# Substitutions in a minibinder against RsmD

The target is 16S rRNA (guanine(966)-N(2))-methyltransferase RsmD from Flavobacteriales.

Target sequence: MRIISGILKGKHLKIPKSIKVRPTTDQSKEALFNILNNRFDFNKINILDLFSGTGAISFEFSSRGAKTIYSIDKNYNSIKFIKSFSIENNLNIKAIIADIFKSKLQFDIQFDIIFADPPYSYKEEYYHKLISILRIKLDNSKGSLLILEHPETITFTKDKNVIENRKYGGCSFTFFNL

Starting binder sequence: MTLEEVAEKMLKLSDPQEILFVLYEAGFSDEEAVEVFERIAPRMEDRLLELFLEAFSNLIDEESAEKAREIYRERQ

Structure prediction before any mutation:
């Protein structure tokens, strides 16, 4: 896995074996950021990366100049890696060990993009629960873009806040107005 | 590292996230982590202990989380 663009373009992520997450493909990440590049000036936006895993999404945003990035995961090894990589490369990423479903974590800033890539084992009900929790916890970011990465077998066609859905080889990105 | 050595390192810190990192680096079970919590509870500043408990208890199994909450309440 590599960083595609920005100040860290071409840098490889040396992912520790202790991090047992499904890797986002370089192709799906590139496709996502091509869409986002057309919609945002990254220097002016705040990012929340939930279920950050290896940090691939956070690192891409940072490499492309995102203003503030919070990376949340309940897995210590994931957050340890993100923090170490950020220090080594002078990235301004705020990496926090937390369970988004249980934590009383609150944010004093507004986010423009919230990205979430929950475990593939999550059933459809958990995605709806996550969306509901985020609308409560991030009320000060109402109107921001929520992006869920999920299996293409899960759909949100009856959710009135869905903006669009994009499919890439067995996974989908669904865009919501938060 | 021993439980005592981990506890001593945790007591030198003032950021709940840094304290969590020290604890998790040791690789303890949830039960062992609560034992470490019991050692630090009488010695840590109250506001810091409360913030650490909130973060810590949400990351471990519920039986262990309840034990940690009981230790905190008994300190009061």
């Amino acid at each position: 896995m590599r960083i595609i663009s920005g100040i860290l373009k071409g840098k490889h992520l040396k992912i520790p074996k202790s991090i047992k997450v499904r890797p986002t493909t370089d192709q799906s990440k590139e496709a996502l950021f091509n869409i986002l590049n057309n919609r945002f000036d990254f220097n002016k936006i705040n990012i929340l990366d939930l279920f950050s895993g290896t940090g691939a999404i956070s690192f891409e945003f940072s490499s492309r100049g995102a203003k503030t990035i919070y990376s949340i995961d309940k897995n210590y090894n994931s957050i340890k890696f993100i923090k170490s990589f950020s220090i080594e490369n002078n990235l301004n990423i705020k990496a926090i060990i937390a369970d988004i479903f249980k934590s009383k974590l609150q944010f004093d800033i507004q986010f423009d993009i919230i990205f979430a890539d929950p475990p593939y084992s999550y059933k459809e009900e958990y995605y709806h629960k996550l969306i509901s929790i985020l609308r409560i916890k991030l009320d000060n970011s109402k109107g921001s873009l929520l992006i869920l990465e999920h299996p293409e077998t899960i759909t949100f066609t009856k959710d009135k806040n869905v903006i669009e859905n994009r499919k890439y080889g067995g996974c989908s990105f669904t865009f919501f107005n938060l | 590292m021993t439980l005592e050595e981990v506890a001593e390192k945790m007591l030198k810190l003032s950021d709940p996230q840094e304290i969590l990192f020290v604890l998790y680096e040791a690789g303890f079970s949830d039960e062992e982590a609560v034992e470490v919590f019991e050692r630090i509870a009488p010695r840590m500043e109250d506001r810091l202990l409360e913030l650490f408990l909130e973060a810590f208890s949400n990351l471990i199994d519920e039986e262990s989380a309840e034990k940690a909450r009981e230790i905190y309440r008994e300190r009061q």

All structures and binding effects described here come from computation, not measurement.

## Step 1. E54->T and N58->V

Binder E54 lies against target K104 and hydrogen-bonds to its backbone, while binder N58 contacts target K102. The substitutions appear unfavorable to predicted binding when placed in the incumbent (the best design so far, here the starting sequence). V58 reaches target K102 and S103, but T54 has no stable contact. Threonine may be poorly shaped to supply the hydrogen bond, although either substitution could be responsible.

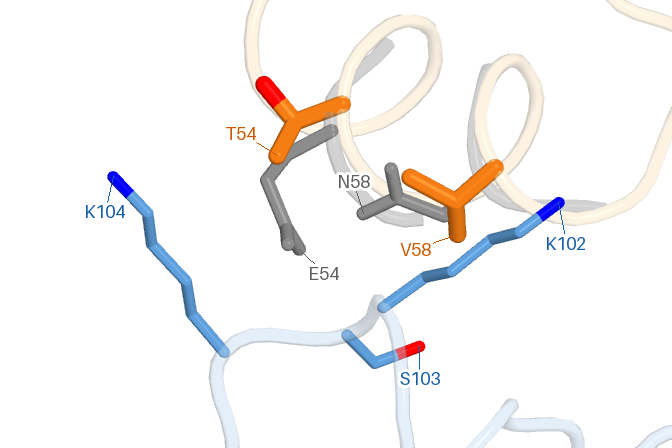
E54->T and N58->V near target K102, S103 and K104, with old side chains gray, new ones orange and target residues blue. Here and below, any dashes link polar atoms that lie close in one sampled model; only those that persist from model to model count as bonds in the text.

## Step 2. K67->R

Binder K67, in helix 5, makes no lasting contact with the target. Compared with the incumbent, K67->R produces roughly equivalent predicted binding and is not retained. Arginine preserves the charge and likewise finds no partner, which probably explains the indifference.

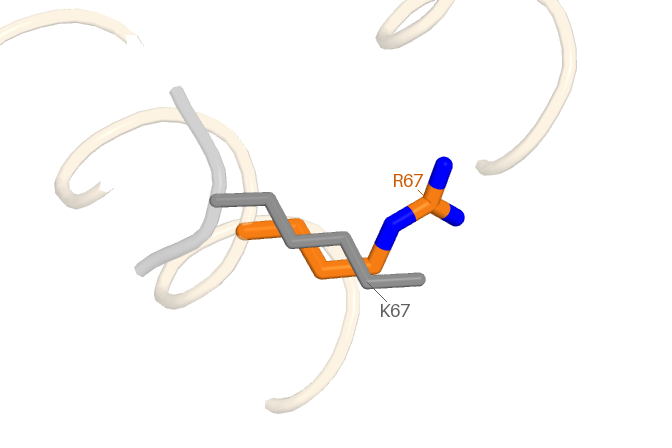
K67->R, with no target residue near enough to draw.

## Step 3. F21->L

Binder F21, in helix 2, rests against target Y76, I79, K80, K83 and I97. F21->L seems to hurt predicted binding and is discarded. Leucine keeps the contacts with target K80, K83 and I97 but loses Y76 and I79, suggesting that it is too small for this patch. A new salt bridge between binder E25 and target K80 does not compensate.

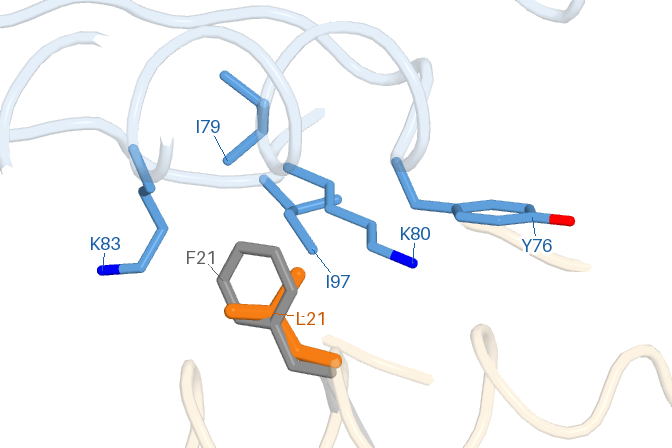
F21->L with target Y76, I79, K80, K83 and I97.

## Step 4. E54->D and N58->G

Binder E54 and N58, both in helix 4, meet a target loop at K104 and K102, respectively. The model indicates that the pair strengthens the interface, and this design becomes the incumbent. D54 preserves the contact with target K104 and the hydrogen bond to its backbone, while G58 only grazes target D99 and K102. Smaller residues may let the helix sit more comfortably against the loop, but this step does not separate their contributions.

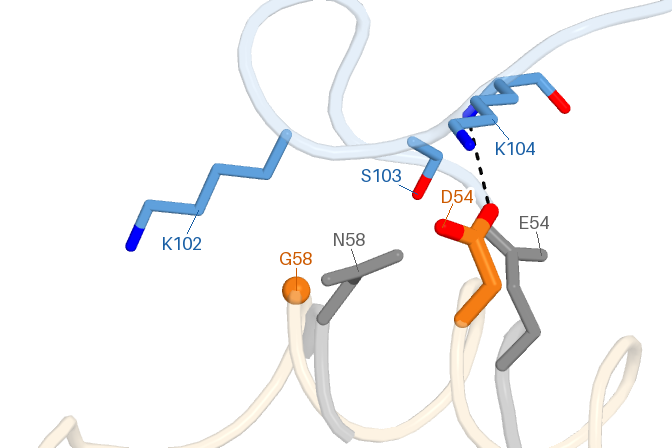
E54->D and N58->G with target K102, S103 and K104.

## Step 5. L20->F and E25->R

In helix 2, binder L20 lightly brushes target I97, and binder E25 does the same with target Y76. Carrying both substitutions, the binder is predicted to bind far worse than the incumbent, which stays. No reliable bound arrangement emerges, so contacts cannot explain the result. Crowding by phenylalanine and repulsion between arginine and target K80 are both possibilities.

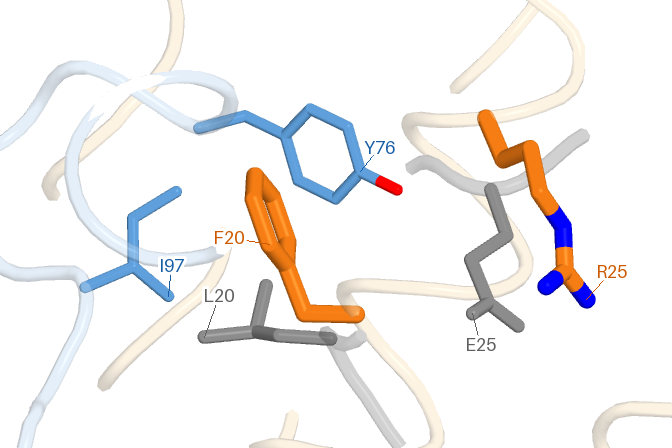
L20->F and E25->R with target Y76 and I97.

## Step 6. I19->Q and Y24->F

Binder I19 has no stable target contact, whereas Y24, on the same helix, leans on target Y76. Tighter binding is computed for the pair, and both substitutions are carried forward. Q19 remains uninvolved, and F24 still meets target Y76. Removing the hydroxyl may ease burial of the ring, but the unchanged contacts do not show which substitution helps.

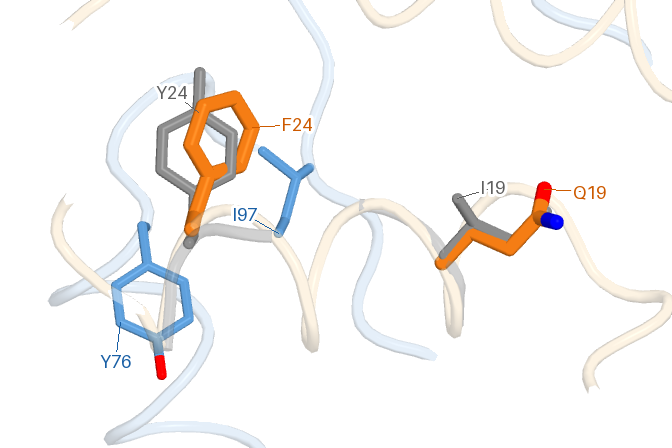
I19->Q and Y24->F with target Y76 and I97.

## Step 7. G58->N

Binder G58 makes only glancing contact with target D99 and K102. Restoring asparagine in the incumbent appears unfavorable to predicted binding, so glycine stays. N58 contacts target K102 and hydrogen-bonds to its backbone, showing that an added bond need not improve a design. The cost of fitting a side chain here may outweigh that bond, and the reversal supports a contribution from glycine in step 4.

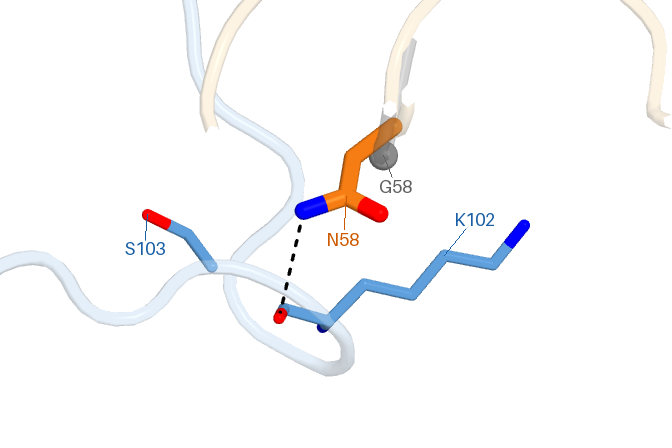
G58->N with target K102 and S103.

## Step 8. F21->I and L59->K

In the incumbent, binder F21 contacts target Y76, K80 and K83, and binder L59 contacts target K74, I97 and A98. Together the substitutions produce much looser predicted binding and are rejected. The model cannot place the binder with confidence. Plausibly, isoleucine covers less surface than the ring, and lysine brings charge to a largely nonpolar site beside target K74, but neither effect is isolated.

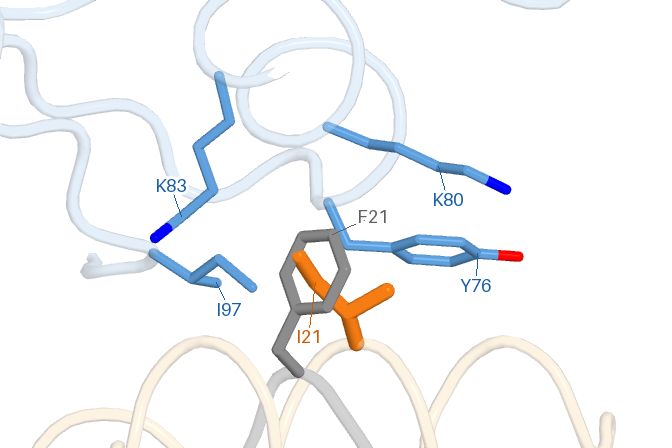
F21->I with target Y76, K80, K83 and I97.

## Step 9. Q17->Y and G58->E

Binder Q17 lies along target strand residues I96 and I97 and hydrogen-bonds to the backbone of the latter. Binder G58 skims target D99 and K102. The pair seems to hurt predicted binding severely and is dropped. Without a dependable model of the complex, explanations are tentative: tyrosine may fail to reproduce the amide's hydrogen bond, and glutamate may crowd the loop or repel target D99.

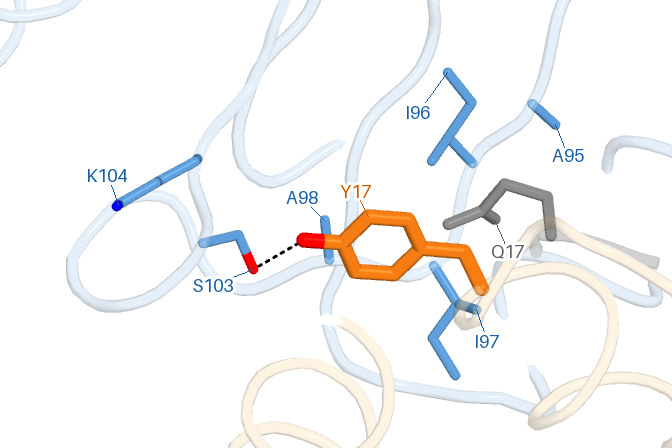
Q17->Y with target A95, I96, I97, A98, S103 and K104.

## Step 10. D54->Q and G58->E

Binder D54 hydrogen-bonds through its own backbone to target S103, and it also contacts target K104 and bonds to that residue's backbone. Binder G58 is at the fringe of target D99 and K102. According to the model, the substitutions greatly weaken the interface, and the incumbent stands. The binder's placement is again uncertain. G58->E is shared with step 9, which makes it a suspect, although it is not tested alone.

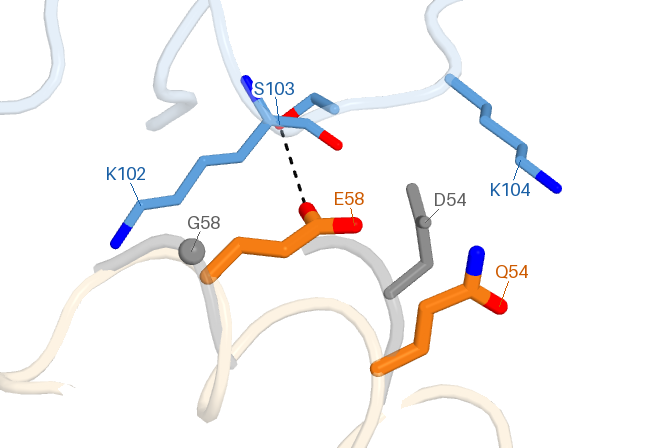
D54->Q and G58->E with target K102, S103 and K104.

## Step 11. D54->G

Binder D54 is hydrogen-bonded to the target loop at S103 and K104. With D54->G, the binder is expected to bind worse than the incumbent, so aspartate is kept. G54 has only faint contact with target K102, S103 and K104, and the hydrogen bonds disappear. The carboxylate therefore probably anchors the loop, although glycine may also destabilize the helix.

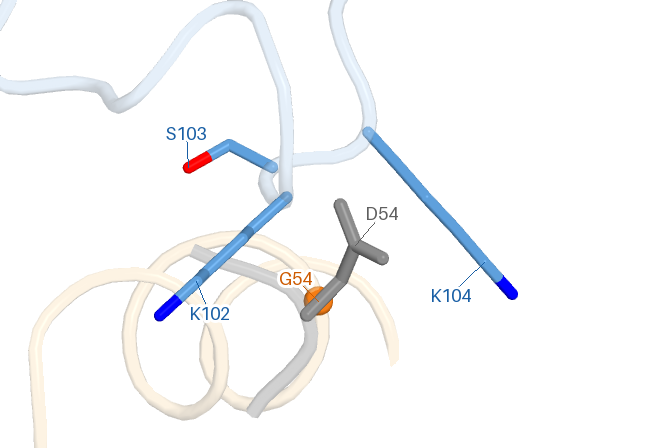
D54->G with target K102, S103 and K104.

## Step 12. A55->Y

Binder A55, in helix 4, scarcely reaches target S103. The calculation for A55->Y gives tighter binding, and the variant becomes the incumbent. Y55 settles against target A98, and its ring probably fills space that alanine leaves empty. As the only substitution, it can be credited with the gain.

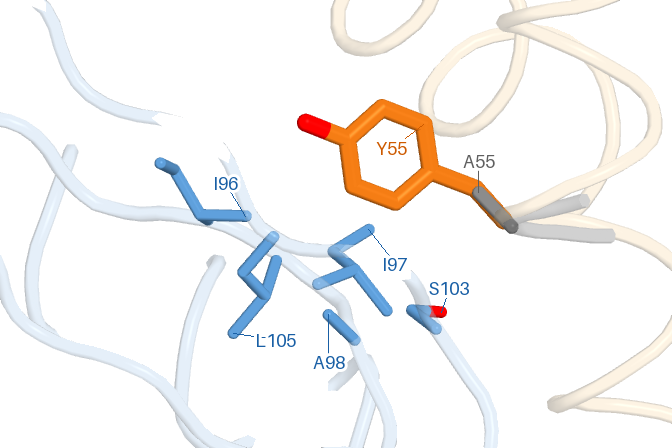
A55->Y with target I96, I97, A98, S103 and L105.

## Step 13. E25->D and G58->F

Binder E25 has marginal contact with target Y76 and K80, as binder G58 has with target D99 and K102. In the incumbent, the pair appears strongly unfavorable to predicted binding and is not adopted. D25 contacts and hydrogen-bonds to target Y76 and forms a salt bridge with target K80, while F58 meets target K102. However, binder F24 loses target I97, and binder D54 loses its contact and hydrogen bond with target S103. Bulk at position 58 may displace the binder, though D25 could contribute.

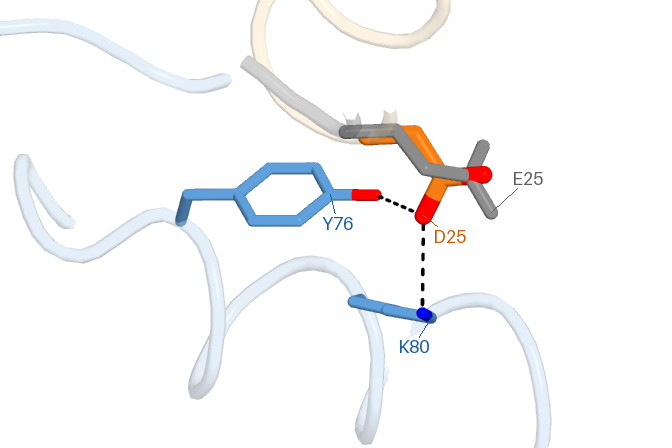
E25->D with target Y76 and K80.

## Step 14. F24->S and E25->A

Binder F24 spans target Y76 and I97, and binder E25 grazes target Y76 and K80. The model reports a much weaker interface with these substitutions, and neither is kept. S24 and A25 both touch target Y76, but binder positions 17 and 24 no longer pack against target I97, and binder D54 disengages from target S103.

New interactions do not offset this: binder L20 meets target I97, binder Y55 meets target I96, and the backbones of binder D54 and target K104 form a hydrogen bond. Loss of the aromatic ring may reseat the binder, but its effect cannot be separated from that of E25->A.

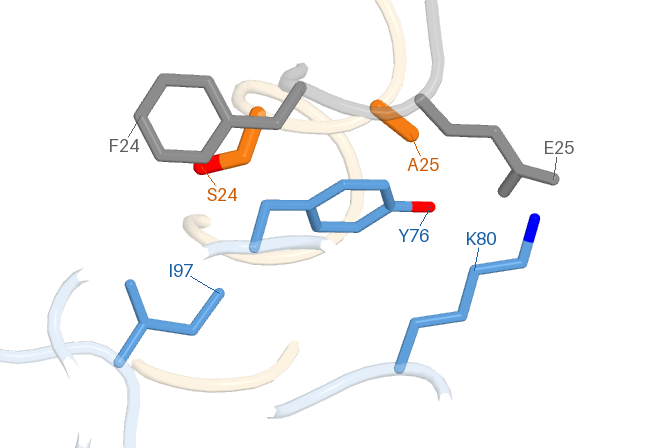
F24->S and E25->A with target Y76, K80 and I97.

## Step 15. F21->Q

Binder F21 covers target helix residues Y76, I79, K80 and K83, as well as target strand residue I97. Carrying F21->Q, the binder is predicted to bind far worse than the incumbent, which is retained. Q21 keeps only target I97. Binder Y55 gains contact with target I96, but binder D54 loses target S103 and its hydrogen bond to target K104. Together with step 3, this suggests that the patch needs a broad nonpolar ring, which leucine replaces imperfectly and polar glutamine replaces poorly.

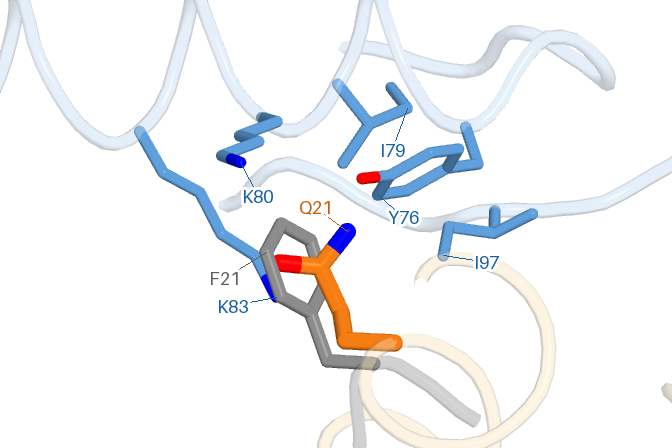
F21->Q with target Y76, I79, K80, K83 and I97.

## Final design and target preferences

The best design is that of step 12, carrying I19->Q, Y24->F, E54->D, A55->Y and N58->G. It is predicted to bind far better than the starting design, and its interface is modelled with confidence.

Final binder sequence: MTLEEVAEKMLKLSDPQEQLFVLFEAGFSDEEAVEVFERIAPRMEDRLLELFLDYFSGLIDEESAEKAREIYRERQ

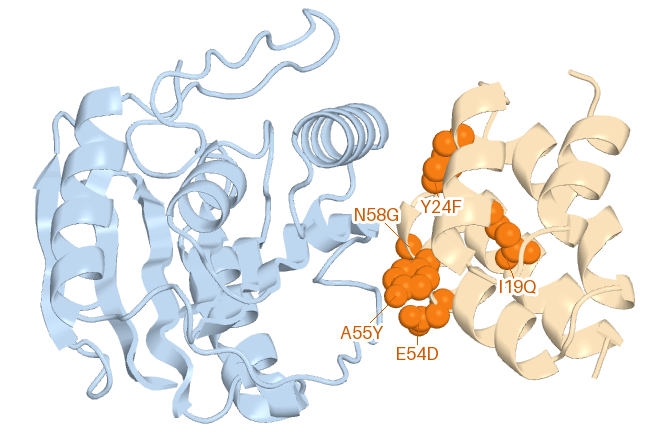
The final complex, with the target pale blue, the binder pale orange and side chains that differ from the start as orange spheres.

On binder helix 2, the predictions favor phenylalanine at position 21, bridging the target helix and I97, and an aromatic ring at position 24 against target Y76 and I97. Binder Q17 supplies a hydrogen bond to the target strand's backbone. On binder helix 4, they favor aspartate at position 54 for the target loop at S103 and K104, tyrosine at 55 against target A98, glycine at 58, and a nonpolar leucine at 59 beside target K74, I97 and A98. Single substitutions support the preferences at binder positions 21, 54, 55 and 58, whereas those at 17, 24 and 59 rest on contacts and paired changes.

The predictions disfavor replacing the rings of helix 2 with smaller or polar side chains, removing the carboxylate at binder position 54, and adding a side chain at position 58. They also weigh against gaining a salt bridge or hydrogen bond at the expense of the existing aromatic packing and loop contacts.